Nanobody design against a MarR-type protein from Latilactobacillus fuchuensis

The surface this nanobody covers is made of helices and short loops, and mixes exposed backbone with aromatic, aliphatic and charged side chains. It belongs to a helix-turn-helix MarR-type domain-containing protein from Latilactobacillus fuchuensis. All structures and binding effects here come from computation, not measurement.

Target: MVNQLEKMISIYNRMIREYLNRELRPYNLSESNFYYVLFICDQPGISQKQLLHQLFRQQSIVTKAVNYLIKNDWIEMVIDPNDKRQRLLYPTEHAKAVYPAIKKIAMAGSDYAQTGLTPTETETLNHLVEKAVKHLAPPDQSFE

Starting nanobody: EVQLVESGGGLVQAGGSLRLSCVASGITIKNSFMAWYRQPPGNERDWVATINNNGTAYADSVKGRFTVSRDNAKNTLYLQMNSLEPEDTATYYCWDQKAKIWGQGTLVTVSS

The predicted pose of the binder on its target:
């Protein structure tokens, strides 16, 4: 039988992603790539390896998102002169300038997710989901 | 050779209006993701507005006062600026995402 929790979480996530896609369209971004812009703006020079680890995602998915963002002037990739295996990621001037607006969209997505919940219910939901994620994640994984 | 050339800047009193133009050559703007930026004296370049095939977006500081548009026949991007404030004083630049280029800028000075 279908797990009621898994089913409802999947639907909830899909609704949040659809909201984000609508708000991101004027920026040529989507729910699948805009968090990378936020991460790279917050951590200029982060390696692609570090980004993969923090996002808990398949390499092919991350590579596609990074390539899209490079092509569209969101980020630049630099080969580390001291370690040619490392690809360091930097935000462009465009990304840094628009960062406050797309961060506001990310926060609005969080507010959308809280629609119909009281502040106490939202806090409880966040706590329970975080607890579950931490329990399932590898010991050294960070989601902060 | 791809070029963006801004024009229409000048001196205007607070509450006034200006329309900036950005003429593109070497690219077709119809399918481009483009933006207006501004650089206040002594400050970094700030985002003002974007336009693509899916719509427009504006910085909070200009929303409701500025309108970005384009005329595909003239290959020209516009910024209509209404209700200008002294804080809008800046050099205004247009930018094209695909070509990764900036225009030369046009100075707007809003006097109080």
């Amino acid at each position: 039988m279908v797990n009621q929790l898994e089913k409802m979480i999947s639907i909830y996530n899909r609704m949040i992603r659809e909201y984000l896609n609508r708000e991101l369209r004027p920026y040529n971004l989507s729910e699948s790539n805009f968090y990378y812009v936020l991460f790279i703006c917050d951590q200029p020079g982060i390696s692609q390896k570090q980004l993969l680890h923090q996002l808990f995602r398949q390499q092919s998915i991350v590579t596609k998102a990074v390539n899209y963002l490079i092509k569209n002037d969101w980020i630049e990739m630099v080969i580390d002169p001291n370690d040619k295996r490392q690809r360091l990621l930097y935000p462009t001037e465009h990304a840094k300038a628009v960062y406050p607006a797309i961060k506001k969209i990310a926060m609005a997505g969080s507010d959308y997710a809280q629609t119909g919940l009281t502040p106490t219910e939202t806090e409880t939901l966040n706590h329970l989901v975080e607890k579950a994620v931490k329990h399932l994640a590898p010991p050294d994984q960070s989601f902060e | 050779e791809v070029q963006l050339v801004e024009s229409g800047g000048g001196l205007v009193q607070a509450g006034g209006s200006l329309r900036l133009s950005c003429v593109a050559s070497g690219i077709t703007i119809k399918n481009s993701f483009m933006a207006w930026y501004r650089q206040p004296p002594g400050n970094e370049r700030d985002w003002v507005a974007t336009i693509n095939n899916n719509g427009t977006a504006y910085a909070d500081s200009v929303k409701g006062r500025f309108t970005v548009s384009r005329d595909n026949a003239k290959n020209t991007l516009y910024l209509q600026m209404n209700s200008l404030e002294p804080e809008d004083t800046a050099t205004y630049y247009c930018w094209d995402q695909k070509a990764k280029i900036w225009g030369q800028g046009t100075l707007v000075t809003v006097s109080s």

Numbering is sequential along each chain, with no antibody scheme. Each design makes one replacement in the current lead, the best nanobody so far, and is compared with it.

1. Problem: The binder's CDR2 Asn52 hydrogen-bonds to the target's Asn28 and the backbone of Arg25 and Pro26, and rests on Pro26. Does arginine in place of Asn52 make a weaker binder? Solution: Yes, a weaker one is predicted. No reliable pose emerges. Arginine is probably too long to reproduce these close hydrogen bonds.

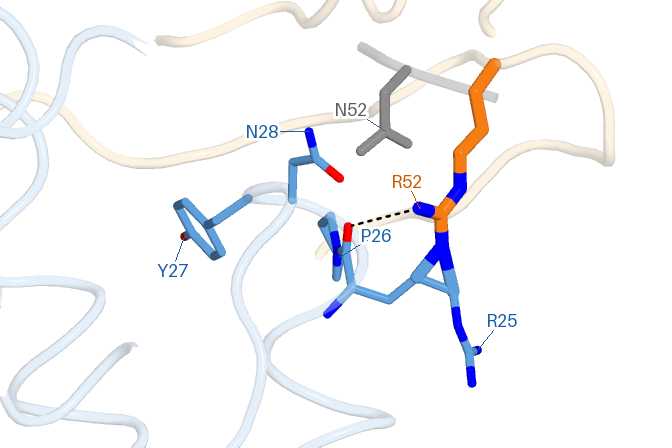
Arginine in place of Asn52 near target Arg25 to Asn28, with the old side chain gray, the new one orange and the target blue. Dashes in these pictures mark polar contacts in a single prediction; a bond that most other predictions lack is treated as absent in the text.

2. Problem: CDR2 Asn54 lies against the target's Arg25. Does tryptophan in place of Asn54 hold the target more firmly? Solution: No, about as firmly in the model. Tryptophan also lies against Arg25, and its extra bulk finds no new partner.

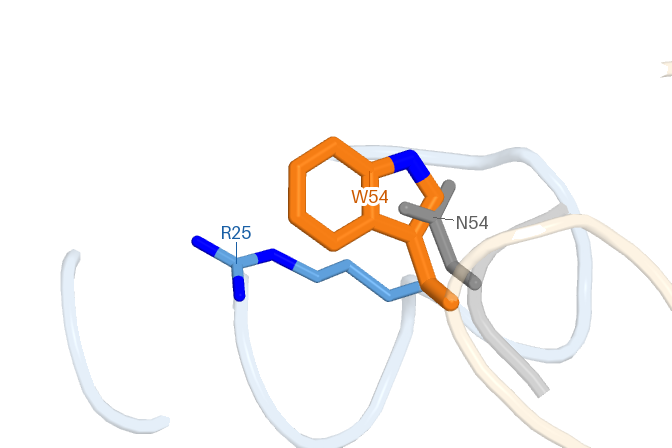
Tryptophan in place of Asn54, with target Arg25.

3. Problem: CDR2 Thr50 hydrogen-bonds to the backbone of the target's Pro26. Is serine in place of Thr50 likely to reinforce the interaction? Solution: No, it is likely left as is. Serine only grazes Pro26, suggesting that the hydrogen bond contributes little.

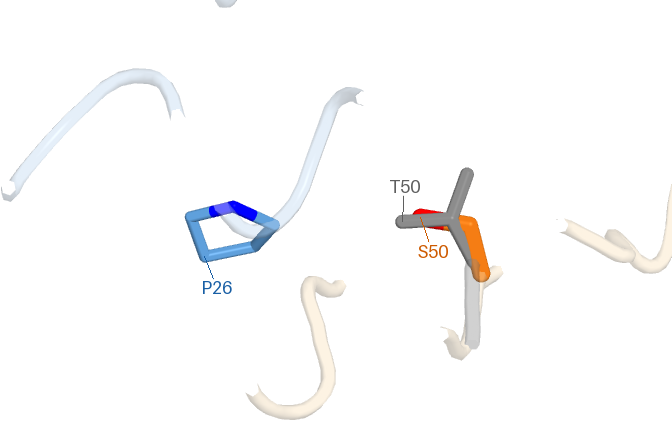
Serine in place of Thr50, with target Pro26.

4. Problem: CDR2 Ala57 rests on the target's Tyr27. How would you characterise binding with proline in place of Ala57? Solution: Predicted binding improves, and this becomes the current lead. Proline meets both Pro26 and Tyr27, and its ring may fit theirs while stiffening the binder's backbone. The gain comes although binder Phe33 leaves target His94 and Thr50 loses its hydrogen bond.

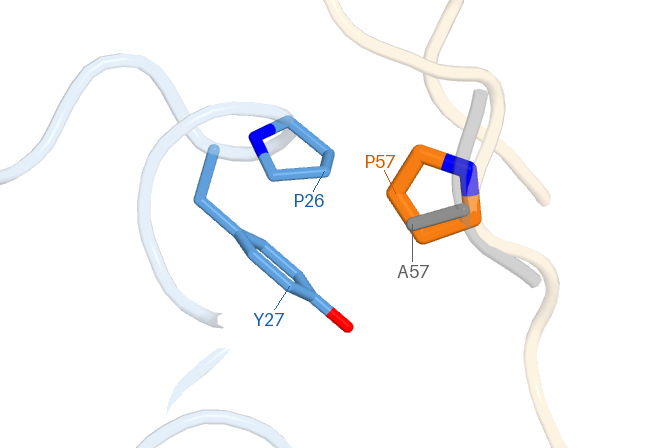
Proline in place of Ala57, with target Pro26 and Tyr27.

5. Problem: CDR3 Trp95 hydrogen-bonds to the target's Asp73 and packs against Asp73 and His94. Does asparagine in place of Trp95 help or hurt? Solution: It hurts predicted binding badly, leaving no dependable pose. Asparagine can donate a hydrogen bond, but probably lacks the indole's reach and broad packing face.

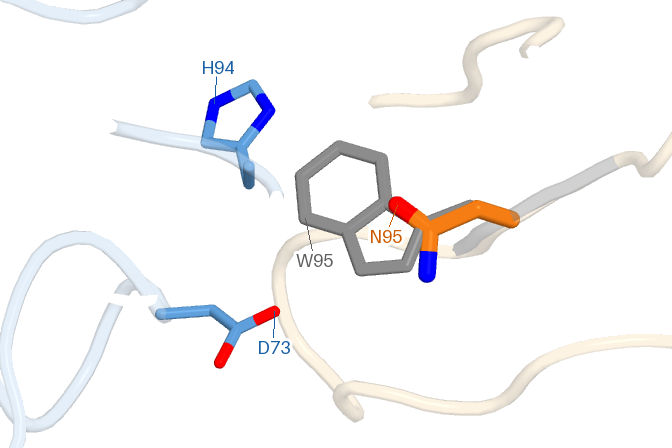
Asparagine in place of Trp95, overlaid on the earlier pose, with target Asp73 and His94.

6. Problem: CDR2 Thr50 now only brushes the target's Pro26. Will the target be bound less tightly with valine in place of Thr50? Solution: No, far more tightly by prediction, and valine joins the current lead. It lightly touches Pro26 and His94, while binder Trp47 leaves target Tyr27 and binder Asp60 loses its salt bridge to target Lys104. These contacts do not explain so large a gain. Possibly a methyl group suits this spot better than a hydroxyl that has no target partner.

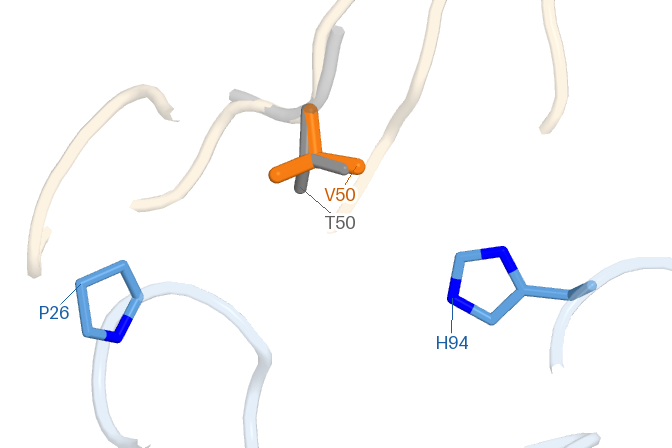
Valine in place of Thr50, with target Pro26 and His94.

7. Problem: CDR1 Phe33 packs against the target's Tyr27 and Asn28. Does threonine in place of Phe33 weaken the binder? Solution: No, it is predicted to be stronger, and becomes the current lead. Threonine keeps only the Asn28 contact, and binder Arg45 stops packing on target Glu93, though their salt bridge remains. Contacts alone do not account for the gain; a smaller polar group may sit more easily beside Asn28.

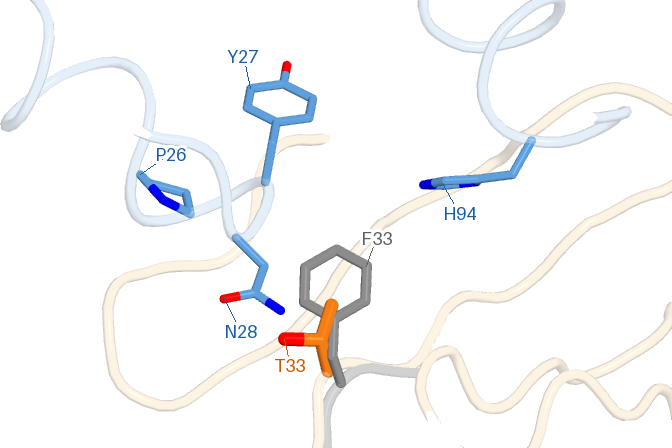
Threonine in place of Phe33, with target Pro26, Tyr27, Asn28 and His94.

8. Problem: CDR2 Pro57 sits against the target's Pro26 and Tyr27. Does isoleucine in place of Pro57 give a firmer hold? Solution: No, the computed hold is far less firm, with no trustworthy pose. A branched side chain may crowd a space that suits proline's compact ring.

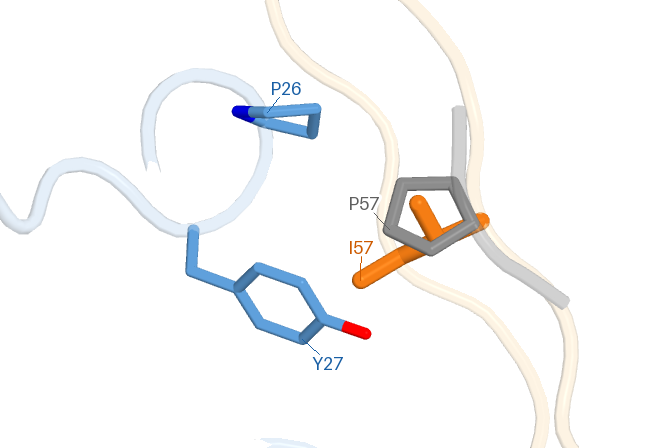
Isoleucine in place of Pro57, with target Pro26 and Tyr27.

9. Problem: CDR3 Lys98 lies near the target's Lys71, which is also positive. Is serine in place of Lys98 likely to reinforce the interaction? Solution: No, it likely stays much the same, so lysine is kept. Serine just brushes Lys71. The repulsion it removes is probably mild, since flexible lysines can turn apart.

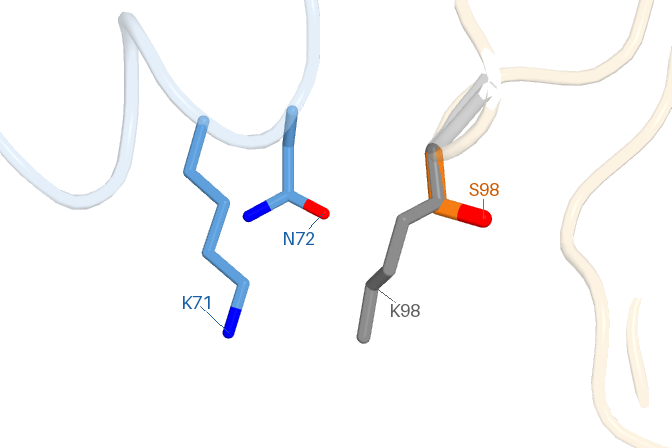
Serine in place of Lys98, with target Lys71 and Asn72.

10. Problem: CDR3 Gln97 hydrogen-bonds to the target's Asn28 and the Asn72 backbone, and packs against both residues. What is the binding outcome of isoleucine in place of Gln97? Solution: Predicted binding is severely impaired, and no pose is convincing. Isoleucine's side chain cannot hydrogen-bond, which probably leaves polar target groups unsatisfied.

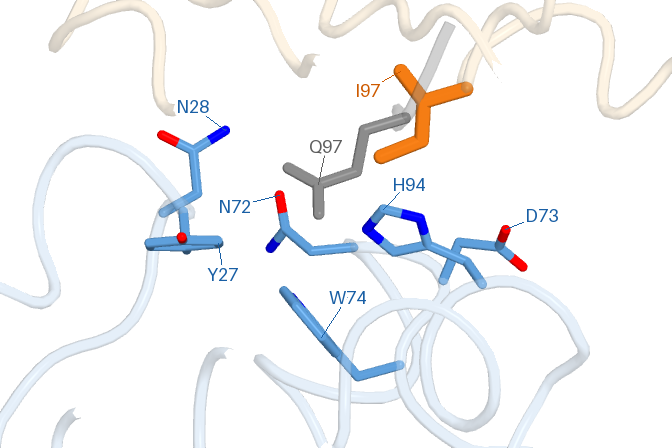
Isoleucine in place of Gln97, with target residues including Asn28 and Asn72.

11. Problem: CDR2 Gly55 makes glancing contact with the target's Pro26. Does tyrosine in place of Gly55 help or hurt? Solution: It hurts greatly in the model. Yet tyrosine hydrogen-bonds to Arg25 and packs on Arg25 and Pro26, and binder Lys98 is no longer near target Lys71. The contacts do not explain the loss; the loop may need a backbone shape that glycine adopts most easily.

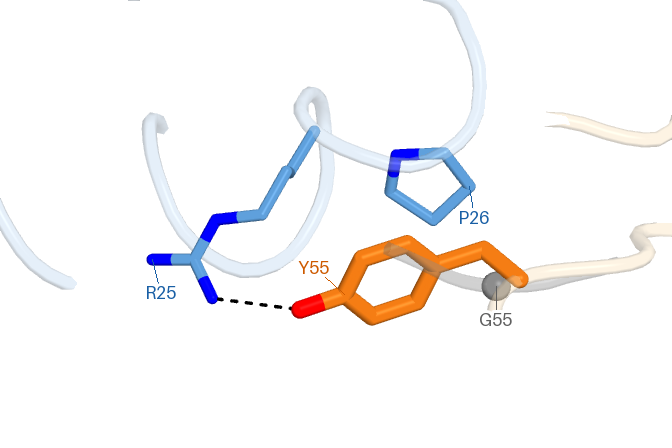
Tyrosine in place of Gly55, with target Arg25 and Pro26.

12. Problem: CDR2 Val50 lightly touches the target's Pro26 and His94. Will the target be bound less tightly with phenylalanine in place of Val50? Solution: Yes, less tightly, by prediction. The ring packs on Tyr27 and His94. Binder Thr33 gains a hydrogen bond to Asn28, binder Tyr37 and Trp102 reach Val98 and His94 respectively, and the like-charged lysines separate. However, binder Asn52 loses its bond to the Arg25 backbone, so the bulk may shift CDR2 from its preferred seat.

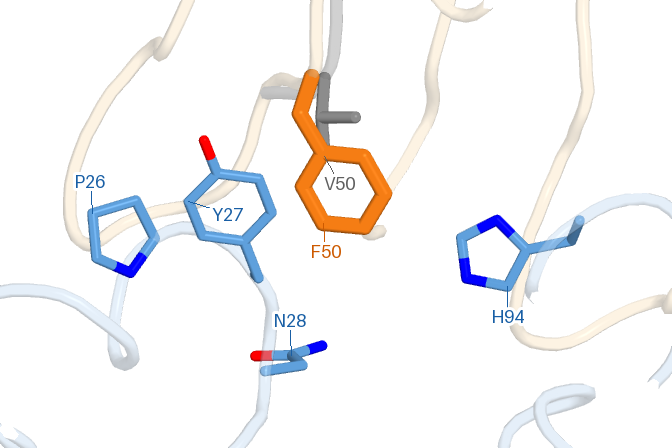
Phenylalanine in place of Val50, with target Pro26, Tyr27, Asn28 and His94.

13. Problem: CDR3 Gln97 links the target's Asn28 and Asn72 through hydrogen bonds. Does leucine in place of Gln97 make a weaker binder? Solution: Yes, a far weaker one is expected, with no credible pose. Leucine is closer to glutamine in shape than isoleucine is, so the missing amide is the likely cause in both cases.

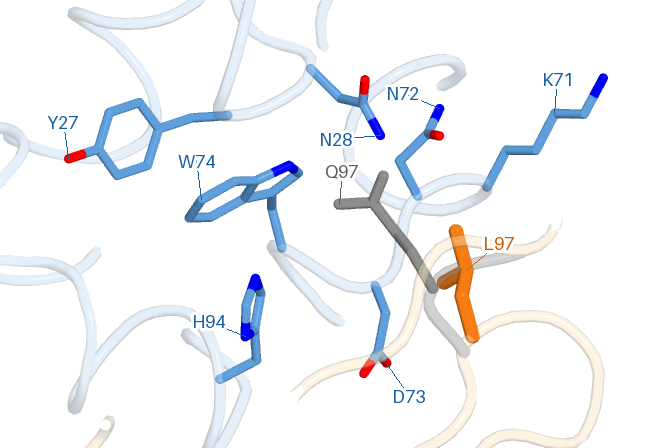
Leucine in place of Gln97, with target residues including Asn28 and Asn72.

14. Problem: CDR2 Pro57 contacts the target's Pro26 and Tyr27. Does alanine in place of Pro57 bind the target more firmly? Solution: No, less firmly in the model. Alanine keeps Tyr27 but loses Pro26, which supports the idea that proline's ring adds useful packing.

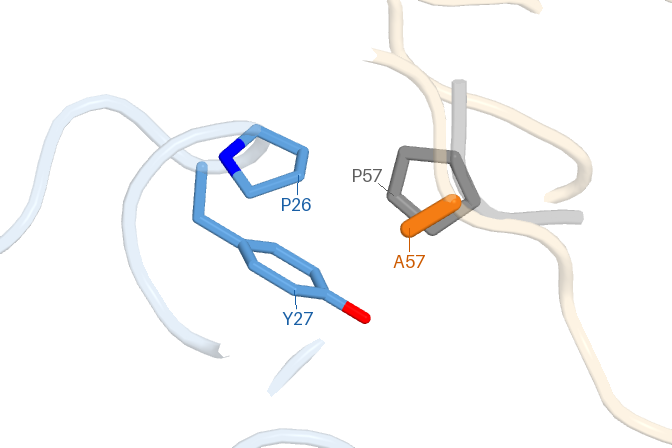
Alanine in place of Pro57, with target Pro26 and Tyr27.

15. Problem: CDR3 Lys100 hydrogen-bonds to the backbone of the target's Ile70 and lies along Asp73. Is tyrosine in place of Lys100 likely to reinforce the interaction? Solution: No, it is likely to undermine it severely, and the pose becomes uncertain. A rigid, neutral ring probably cannot mimic a flexible amine reaching a backbone carbonyl beside an acidic residue.

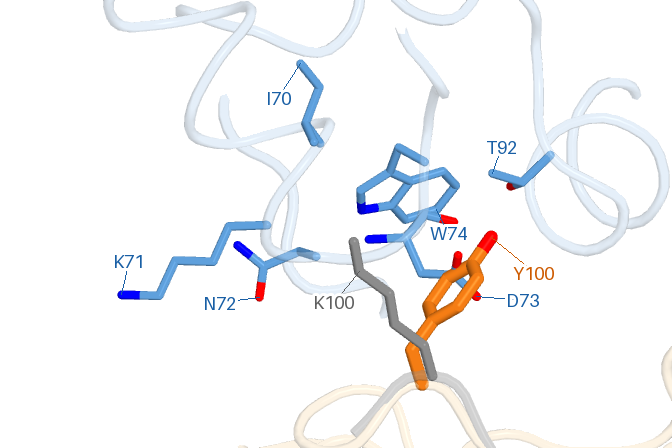
Tyrosine in place of Lys100, overlaid on the earlier pose, with target residues including Ile70 and Asp73.

16. Problem: CDR2 Gly55 skims the target's Pro26. How would you characterise binding with valine in place of Gly55? Solution: Predicted binding is greatly impaired. Valine packs on Pro26, but binder Asn54 loses Arg25. As with tyrosine, adding a side chain probably distorts the loop.

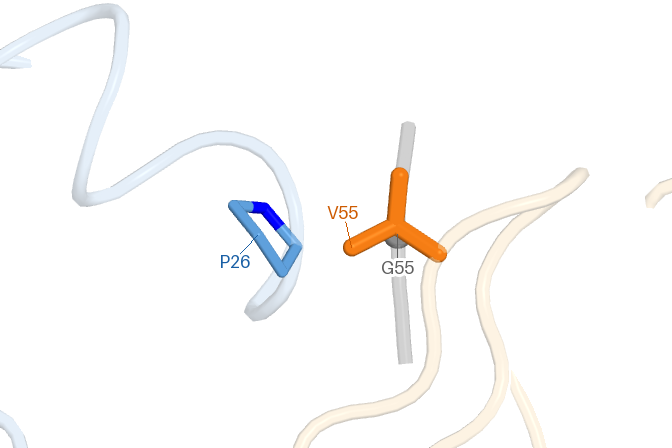
Valine in place of Gly55, with target Pro26.

17. Problem: CDR3 Lys100 reaches past the target's Asp73 to the Ile70 backbone. Does tryptophan in place of Lys100 help or hurt? Solution: It hurts heavily by prediction, and no pose can be trusted. Like tyrosine, tryptophan is bulky and uncharged, and probably cannot match lysine's slender reach.

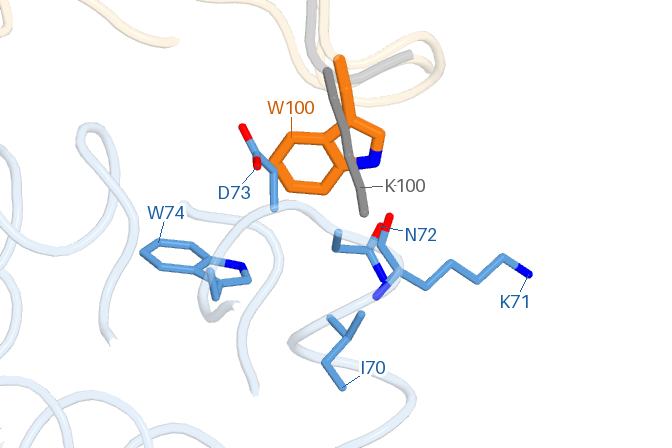
Tryptophan in place of Lys100, overlaid on the earlier pose, with target residues including Ile70 and Asp73.

The best design overall is design 7, carrying threonine in place of Phe33, valine in place of Thr50 and proline in place of Ala57. It is predicted to bind far better than the starting nanobody, with a confidently modelled interface.

Final nanobody: EVQLVESGGGLVQAGGSLRLSCVASGITIKNSTMAWYRQPPGNERDWVAVINNNGTPYADSVKGRFTVSRDNAKNTLYLQMNSLEPEDTATYYCWDQKAKIWGQGTLVTVSS

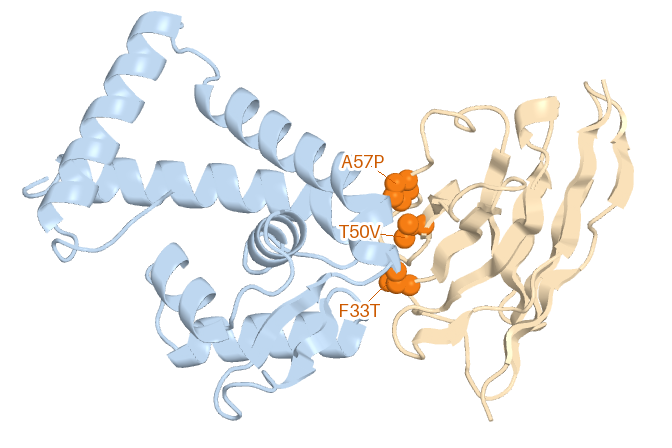
The final complex, with the target pale blue, the binder pale orange and the changed side chains as orange spheres.

What does this target want? The predictions favor keeping the binder's hydrogen-bonding anchors: Asn52 at the target's Arg25 and Pro26 backbone, Trp95 at Asp73 and His94, Gln97 at Asn28 and Asn72, and Lys100 at Ile70 and Asp73. Binder framework residues Tyr37, Arg45, Trp47 and Trp102 cover the target helix from Glu93 to Val98, but their importance is untested.

Near target Pro26, Tyr27 and Asn28, the predictions favor compact binder residues: threonine at 33, nonpolar valine at 50, glycine at 55 and proline at 57. Binder positions 54 and 98 tolerate the replacements tried. The predictions disfavor arginine at 52, asparagine at 95, aliphatic groups at 97, aromatics at 100 and added bulk at 50, 55 or 57, even where that bulk makes new contacts.